# Minibinder variants against a thioesterase domain-containing protein

The target is a thioesterase domain-containing protein from Alphaproteobacteria.

Target sequence: MRALPPYADLLGLSIAELRDGMPLLTMPFGEAVLGRPGFVHGGAIAGLLEMAAFAALHASLADEADVTVKPVNVSVDYLRGGREKITYALGHVSRLGRRIANVDVSAWQDDPGAPIATARMTMLLRRG

Starting binder sequence: SDGVYVIVTAKNISDDPDEIKYRVTITIVFDDDDFNDDLTDDDYFNLLFKAIWKLFDYLFENGIPDIVKLIVR

Co-folded model of the target and the binder:
């Protein structure tokens, strides 16, 4: 499994388990991710979503060497504020083509059926 | 690269004027060289992260208009 980028350490991100083959990420609440009082910073939530997408894509590419991934578009819907507790995120690769991948991501705290934010990422792939 | 930057837009998507939900869209723009030799995959992901972080710091300090557009290099 490819290591998460260095800013994942800044947010305290960990992979807790695989859920249907996709890494489930956690982000603890603390000073590093604090936004307005009582709420998780929206930038931290976006970083978590981005890393969950990265992890999901690389899990789906596990049998391939030398794949370069470049994100070209991200859309994030912020649906409700995150509170002072752990946040989870899980990615799902909705398309894995030769040159383009699409990844859908959800972030939640209490109920995965009631996410605090969702994202859609488009990534270019270069094999070789 | 001088040709790599991001466009960040944020738009209020709530149907309720007393409730704020928003969609943030980030597009990475680069010139003819799709993969810059000086930038790693991690650098592209870091650019997305920085852009969103800057957007939220801006919104926290200035409030949320109906629409915002930022260019981040």
């Amino acid at each position: 499994m490819r290591a998460l980028p260095p800013y994942a350490d800044l947010l305290g991100l960990s992979i807790a388990e695989l859920r249907d083959g996709m890494p489930l990420l956690t982000m603890p609440f603390g000073e590093a991710v604090l936004g307005r009082p009582g709420f998780v910073h929206g930038g931290a939530i976006a970083g978590l979503l981005e890393m969950a997408a990265f992890a999901a894509l690389h899990a789906s590419l596990a049998d391939e060497a030398d794949v370069t991934v470049k994100p070209v578009n991200v859309s994030v819907d912020y649906l409700r504020g995150g509170r002072e507790k752990i946040t989870y995120a899980l990615g799902h690769v909705s398309r894995l083509g030769r040159r383009i991948a699409n990844v859908d991501v959800s972030a939640w705290q209490d109920d995965p059926g009631a996410p605090i934010a969702t994202a859609r990422m488009t990534m270019l792939l270069r094999r070789g | 690269s001088d040709g790599v930057y991001v466009i960040v837009t944020a738009k209020n998507i709530s149907d309720d004027p007393d409730e704020i939900k928003y969609r943030v869209t980030i597009t990475i723009v680069f010139d003819d060289d799709d993969f810059n030799d000086d930038l790693t995959d991690d650098d592209y992901f870091n650019l997305l992260f920085k852009a969103i972080w800057k957007l939220f710091d801006y919104l926290f300090e200035n409030g949320i208009p109906d629409i915002v557009k930022l260019i981040v290099r």

None of these binders has been made or tested; all structures and binding outcomes are computed predictions.

## Mutant 1

Q: What is the expected binding outcome of D41E?

A: Probably unchanged binding. In the binder's helix, Asp41 forms a salt bridge with target Arg2 and a hydrogen bond to the Val69 backbone. The longer glutamate keeps both and also reaches target Phe54 and His58, without evident benefit. The starting design remains the current lead.

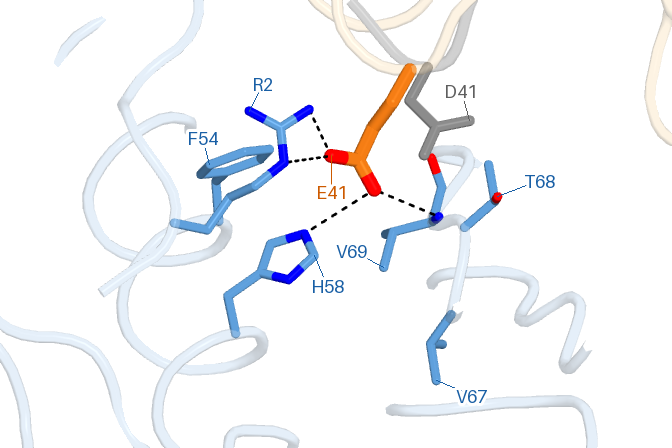
D41E, with the old side chain in gray, the new one in orange, and target residues including Arg2, Phe54, His58 and Val69 in blue. Only one of the repeated predictions is pictured each time, with dashes for its possible hydrogen bonds; the discussion ignores those that don't recur across predictions.

## Mutant 2

Q: True or false: W53N would cost the binder some of its binding.

A: False; binding is predicted to hold. The helix's Trp53 lies against target His41, Gly43 and Ala44. Asparagine trades that packing for a hydrogen bond to His41, which may compensate for the missing ring. The swap is not kept.

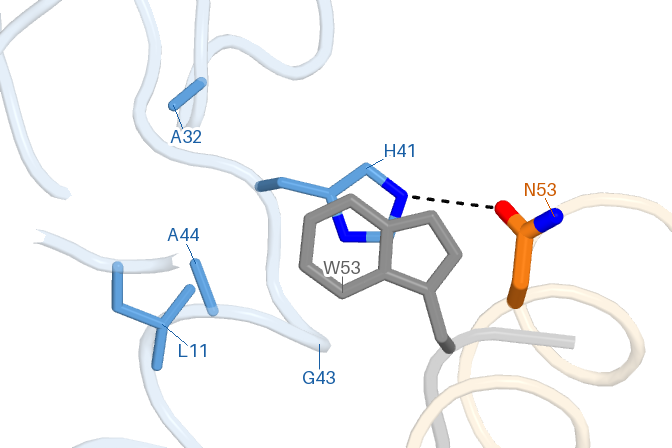
W53N beside target His41, Gly43 and Ala44.

## Mutant 3

Q: Does T25H represent an improvement in binding?

A: No; modelled binding is neither better nor worse. Thr25, on the binder's second strand, only grazes target Asn73, Val74 and Ser75. Histidine rests against Ser75, while binder Ile26 loses its backbone hydrogen bond to target Asn73. The current lead stands.

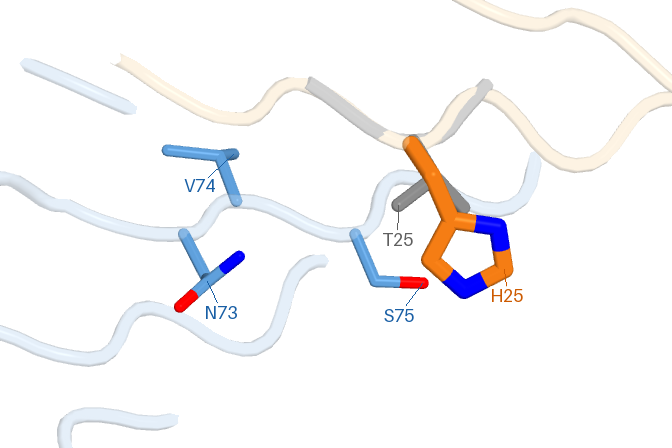
T25H alongside target Asn73, Val74 and Ser75.

## Mutant 4

Q: Is the I64Y mutant predicted to bind more strongly?

A: Yes, far more strongly in the prediction. Binder Ile64 sits in a loop with no lasting target contact, whereas tyrosine hydrogen-bonds to target Arg36. A ring tipped with a hydroxyl suits arginine's flat, polar end and may give this loop an anchor. This mutant becomes the current lead.

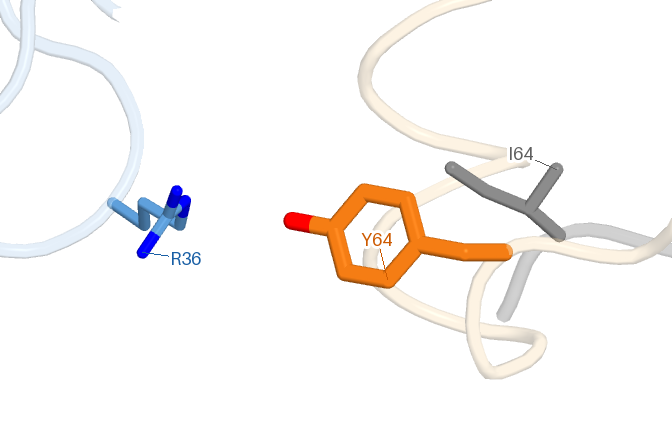
I64Y with target Arg36.

## Mutant 5

Q: Would Y44N bind less well than the current lead?

A: Yes, it is expected to bind less well. The helix's Tyr44 leans on target Lys70 and Pro71, but asparagine reaches only the proline. Binder Phe35 also loses contact with target Thr68, Lys70 and Leu125, suggesting that the tyrosine supports the neighboring loop. Tyr44 stays.

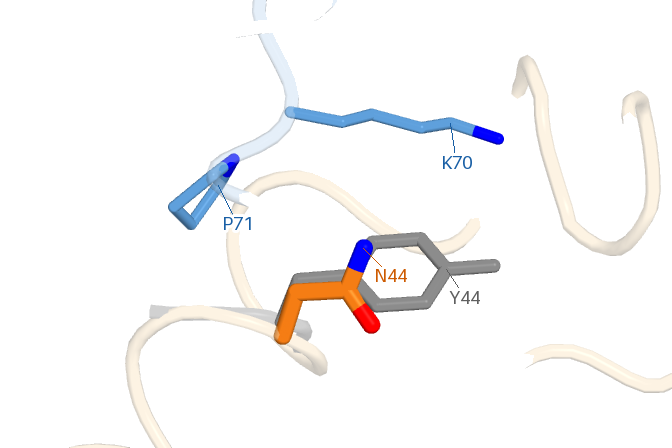
Y44N next to target Lys70 and Pro71.

## Mutant 6

Q: What does F45S do to the strength of the complex?

A: It is predicted to weaken it. From the helix, Phe45 nestles among target Glu50, Met51, Phe54, Pro71 and Met123. Serine touches target Tyr7 and hydrogen-bonds to Glu50, but probably leaves this largely hydrophobic patch underfilled. Binder Tyr64 also loses its bond to target Arg36. The swap is dropped.

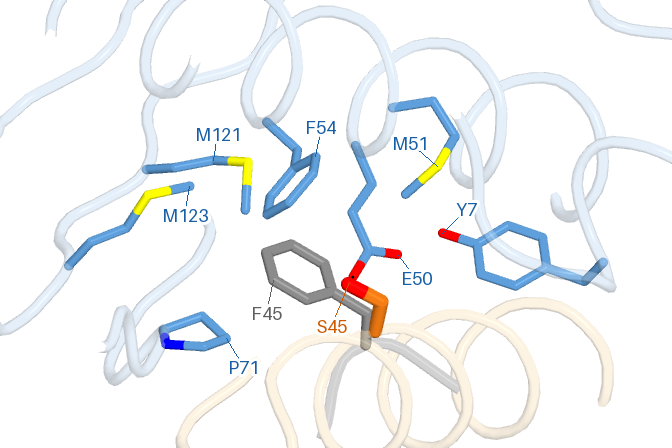
F45S among target Tyr7, Glu50, Met51, Phe54, Pro71 and Met123.

## Mutant 7

Q: What is the expected binding outcome of F56H?

A: Probably no change. Phe56, further along the binder's helix, contacts target Gly42 and Tyr78. Histidine keeps both, touches target His41 and hydrogen-bonds to Tyr78. Either flat ring appears to serve, and the current lead keeps phenylalanine.

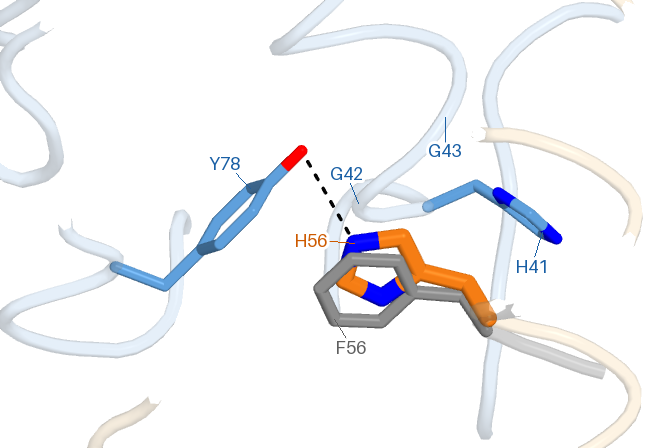
F56H near target His41, Gly42 and Tyr78.

## Mutant 8

Q: True or false: D57E would cost the binder some of its binding.

A: False; computed binding is retained. The helix's Asp57 hydrogen-bonds to target His41, while the longer glutamate finds no stable partner. That bond therefore seems to contribute little. The swap is not carried forward.

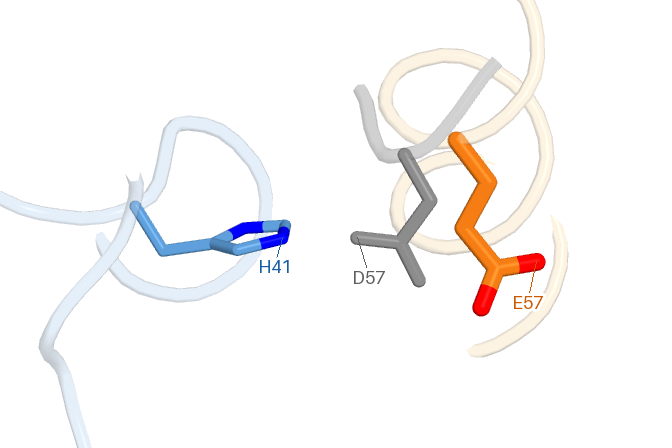
D57E with target His41.

## Mutant 9

Q: Does Y22M represent an improvement in binding?

A: No, it is a predicted regression. On the binder's second strand, tyrosine and methionine make the same backbone hydrogen bond with target Tyr78, so the contacts do not explain the decline. Tyrosine's greater preference for strands could play a part. Tyr22 stays.

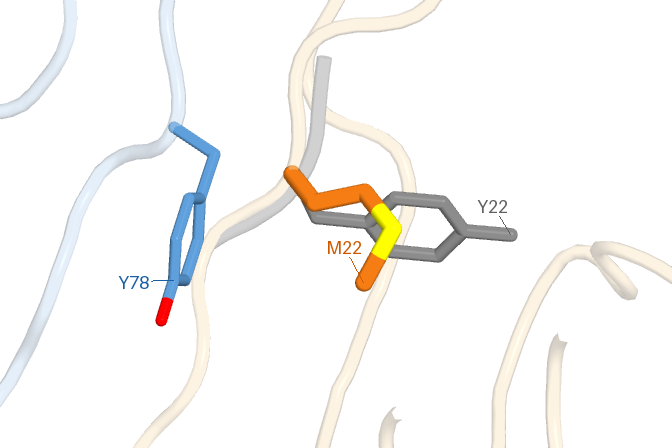
Y22M beside target Tyr78.

## Mutant 10

Q: Is F45M+F49R predicted to bind more strongly?

A: No, the prediction is comparable. In the helix, Met45 keeps phenylalanine's contacts with target Glu50 and Pro71 but gives up Met51, Phe54 and Met123. Where binder Phe49 touches target Leu11 and Gly47, arginine meets Tyr7 and forms a salt bridge with Glu50. The charge pair may offset lost packing, though neither swap is tried alone. Neither is kept.

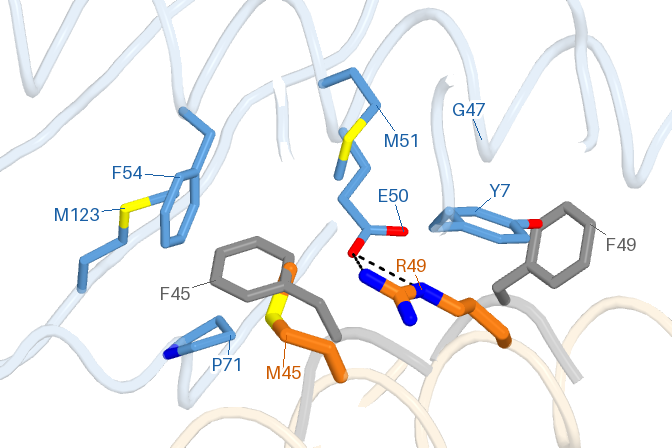
F45M+F49R amid target Tyr7, Gly47, Glu50, Phe54 and Pro71.

## Mutant 11

Q: Would N36D+D41M bind less well than the current lead?

A: No, about as well in the model. Binder loop position 36 has no persistent target contact either way. In the helix, Met41 loses aspartate's hydrogen bond to target Val69 but lies against that residue and Phe54, so an acid seems optional here. The bond between binder Tyr64 and target Arg36 also disappears, hinting that it is not tyrosine's whole contribution. The current lead is unchanged.

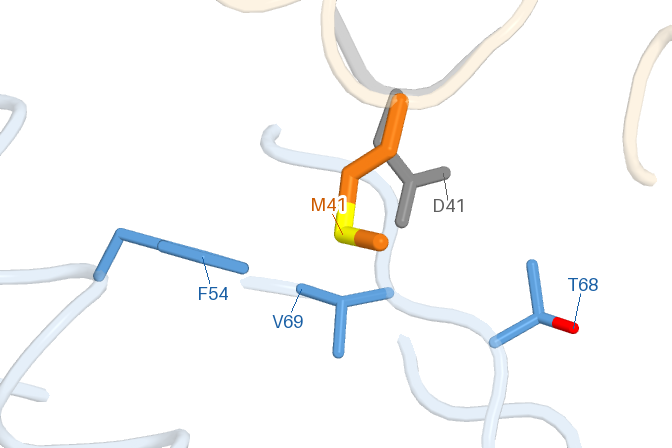
D41M near target Phe54, Thr68 and Val69.

## Mutant 12

Q: What does D42Y do to the strength of the complex?

A: It strengthens the modelled complex. The helix's Asp42 merely brushes target Pro5 and Pro6. Tyrosine spreads across target Leu4, both prolines and Phe54, and hydrogen-bonds to the Ala3 backbone. Covering this nonpolar surface plausibly explains the gain, which comes even as binder Tyr64 loses its hydrogen bond. D42Y joins I64Y in the current lead.

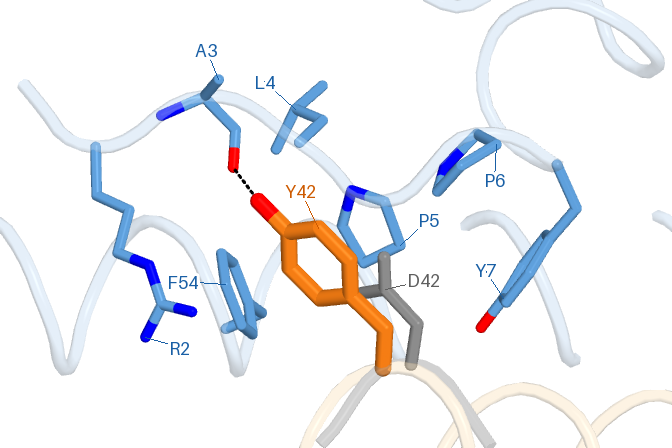
D42Y with target Ala3, Leu4, Pro5, Pro6 and Phe54.

## Mutant 13

Q: What is the expected binding outcome of I52K+D57N?

A: Greatly diminished binding is expected. Both swaps lie in the helix. Lys52 keeps isoleucine's contact with target Ala46 and adds a salt bridge to Glu50, while Asn57 preserves aspartate's hydrogen bond to target His41. Binder Ile26 and Phe30 lose their packing against target Val74 and Val72. Burying a charge where isoleucine sat may cost more than the salt bridge repays, although the pairing prevents firm blame. Both swaps are discarded.

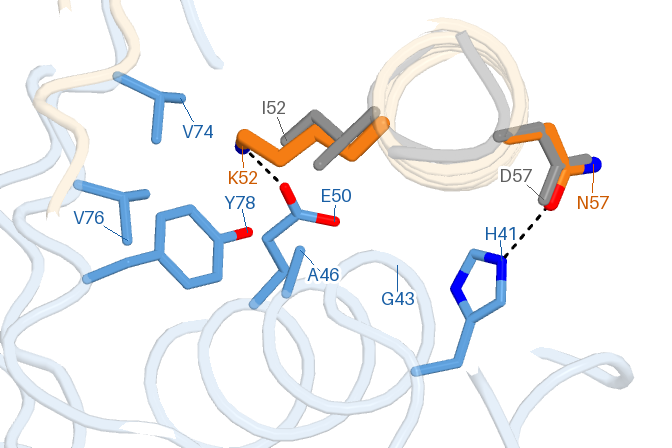
I52K+D57N with target His41, Ala46, Glu50 and Val74.

## Mutant 14

Q: True or false: I26A+F30Q would cost the binder some of its binding.

A: False; it gains predicted binding. On the second strand, Ala26 gives up isoleucine's packing against target Val74, keeps the backbone pairing, and regains a backbone hydrogen bond to target Asn73. Gln30 replaces phenylalanine's packing against target Lys70 and Val72 with a hydrogen bond to Lys70. Less bulk may let the strand settle better, but neither swap can take sole credit. Both enter the current lead.

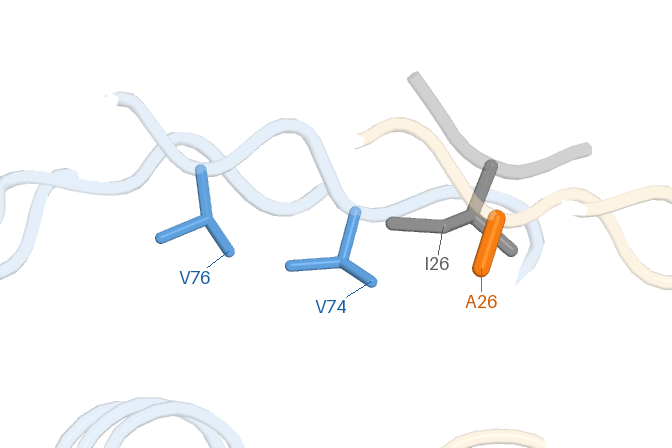
I26A opposite target Val74 and Val76.

## Mutant 15

Q: Does T25S+N46D represent an improvement in binding?

A: No; predicted binding stays level. On the strand, Thr25 skims target Val74 and Ser75, whereas serine hydrogen-bonds to Asn73. Helix position 46 hardly reaches target Tyr7 as either amide or acid. Binder Leu48 loses contact with target Val74, perhaps offsetting the new bond. The pair is set aside.

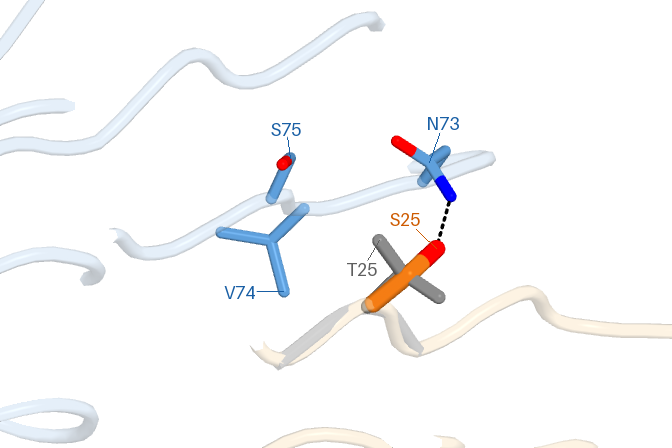
T25S beside target Asn73, Val74 and Ser75.

## Mutant 16

Q: Is K11Q+K21R predicted to bind more strongly?

A: No, its computed binding is similar. Position 11, on the binder's first strand, has no sustained target contact before or after. On the second strand, Arg21 rests on target Leu79 just as lysine does, as might be expected of two long, basic side chains. Neither swap is adopted.

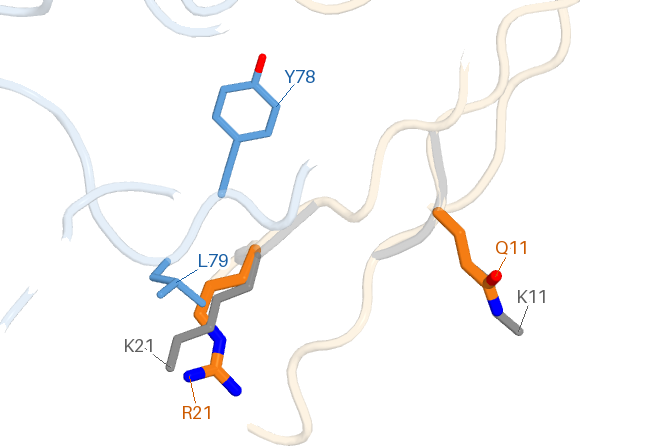
K11Q+K21R, with target Tyr78 and Leu79.

## Mutant 17

Q: Would I13Q bind less well than the current lead?

A: No, it is predicted to bind about as well. Ile13, in a binder loop, makes only glancing contact with target Asp77, and glutamine makes none that lasts. The position seems peripheral, and the current lead stands.

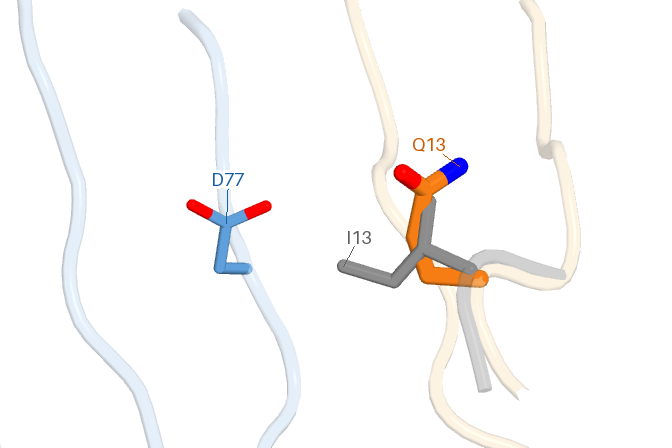
I13Q near target Asp77.

## The best design and what the target wants

The best design overall is mutant 14, carrying I26A+F30Q+D42Y+I64Y, and its predicted binding is far better than the starting design's.

Final binder sequence: SDGVYVIVTAKNISDDPDEIKYRVTATIVQDDDDFNDDLTDYDYFNLLFKAIWKLFDYLFENGYPDIVKLIVR

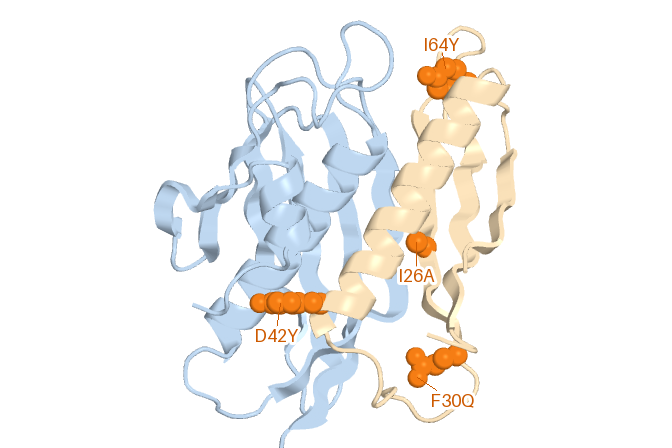
The final complex, with the target pale blue, the binder pale orange and the side chains that differ from the start as orange spheres.

The predictions favor a binder strand that pairs through its backbone with target Val72, Val74, Val76 and Tyr78. Along that strand, they prefer tyrosine to methionine at 22, and small Ala26 together with polar Gln30 to the bulkier originals.

On the binder's helix, they favor aromatic side chains over nonpolar surfaces: Tyr42 against target Leu4 to Pro6, Tyr44 against target Lys70 and Pro71, and Phe45 against target Met51, Phe54 and Met123. Methionine at 45 is tolerated alongside Arg49. The largest predicted gain comes from binder Tyr64, which in the final design lies against target Arg36.

The predictions disfavor small polar residues at binder positions 44 and 45, and lysine at 52, at least when paired with Asn57. New hydrogen bonds from positions 25, 41, 53 and 56 bring no clear predicted benefit, so an added polar contact is not enough reason to give up good packing.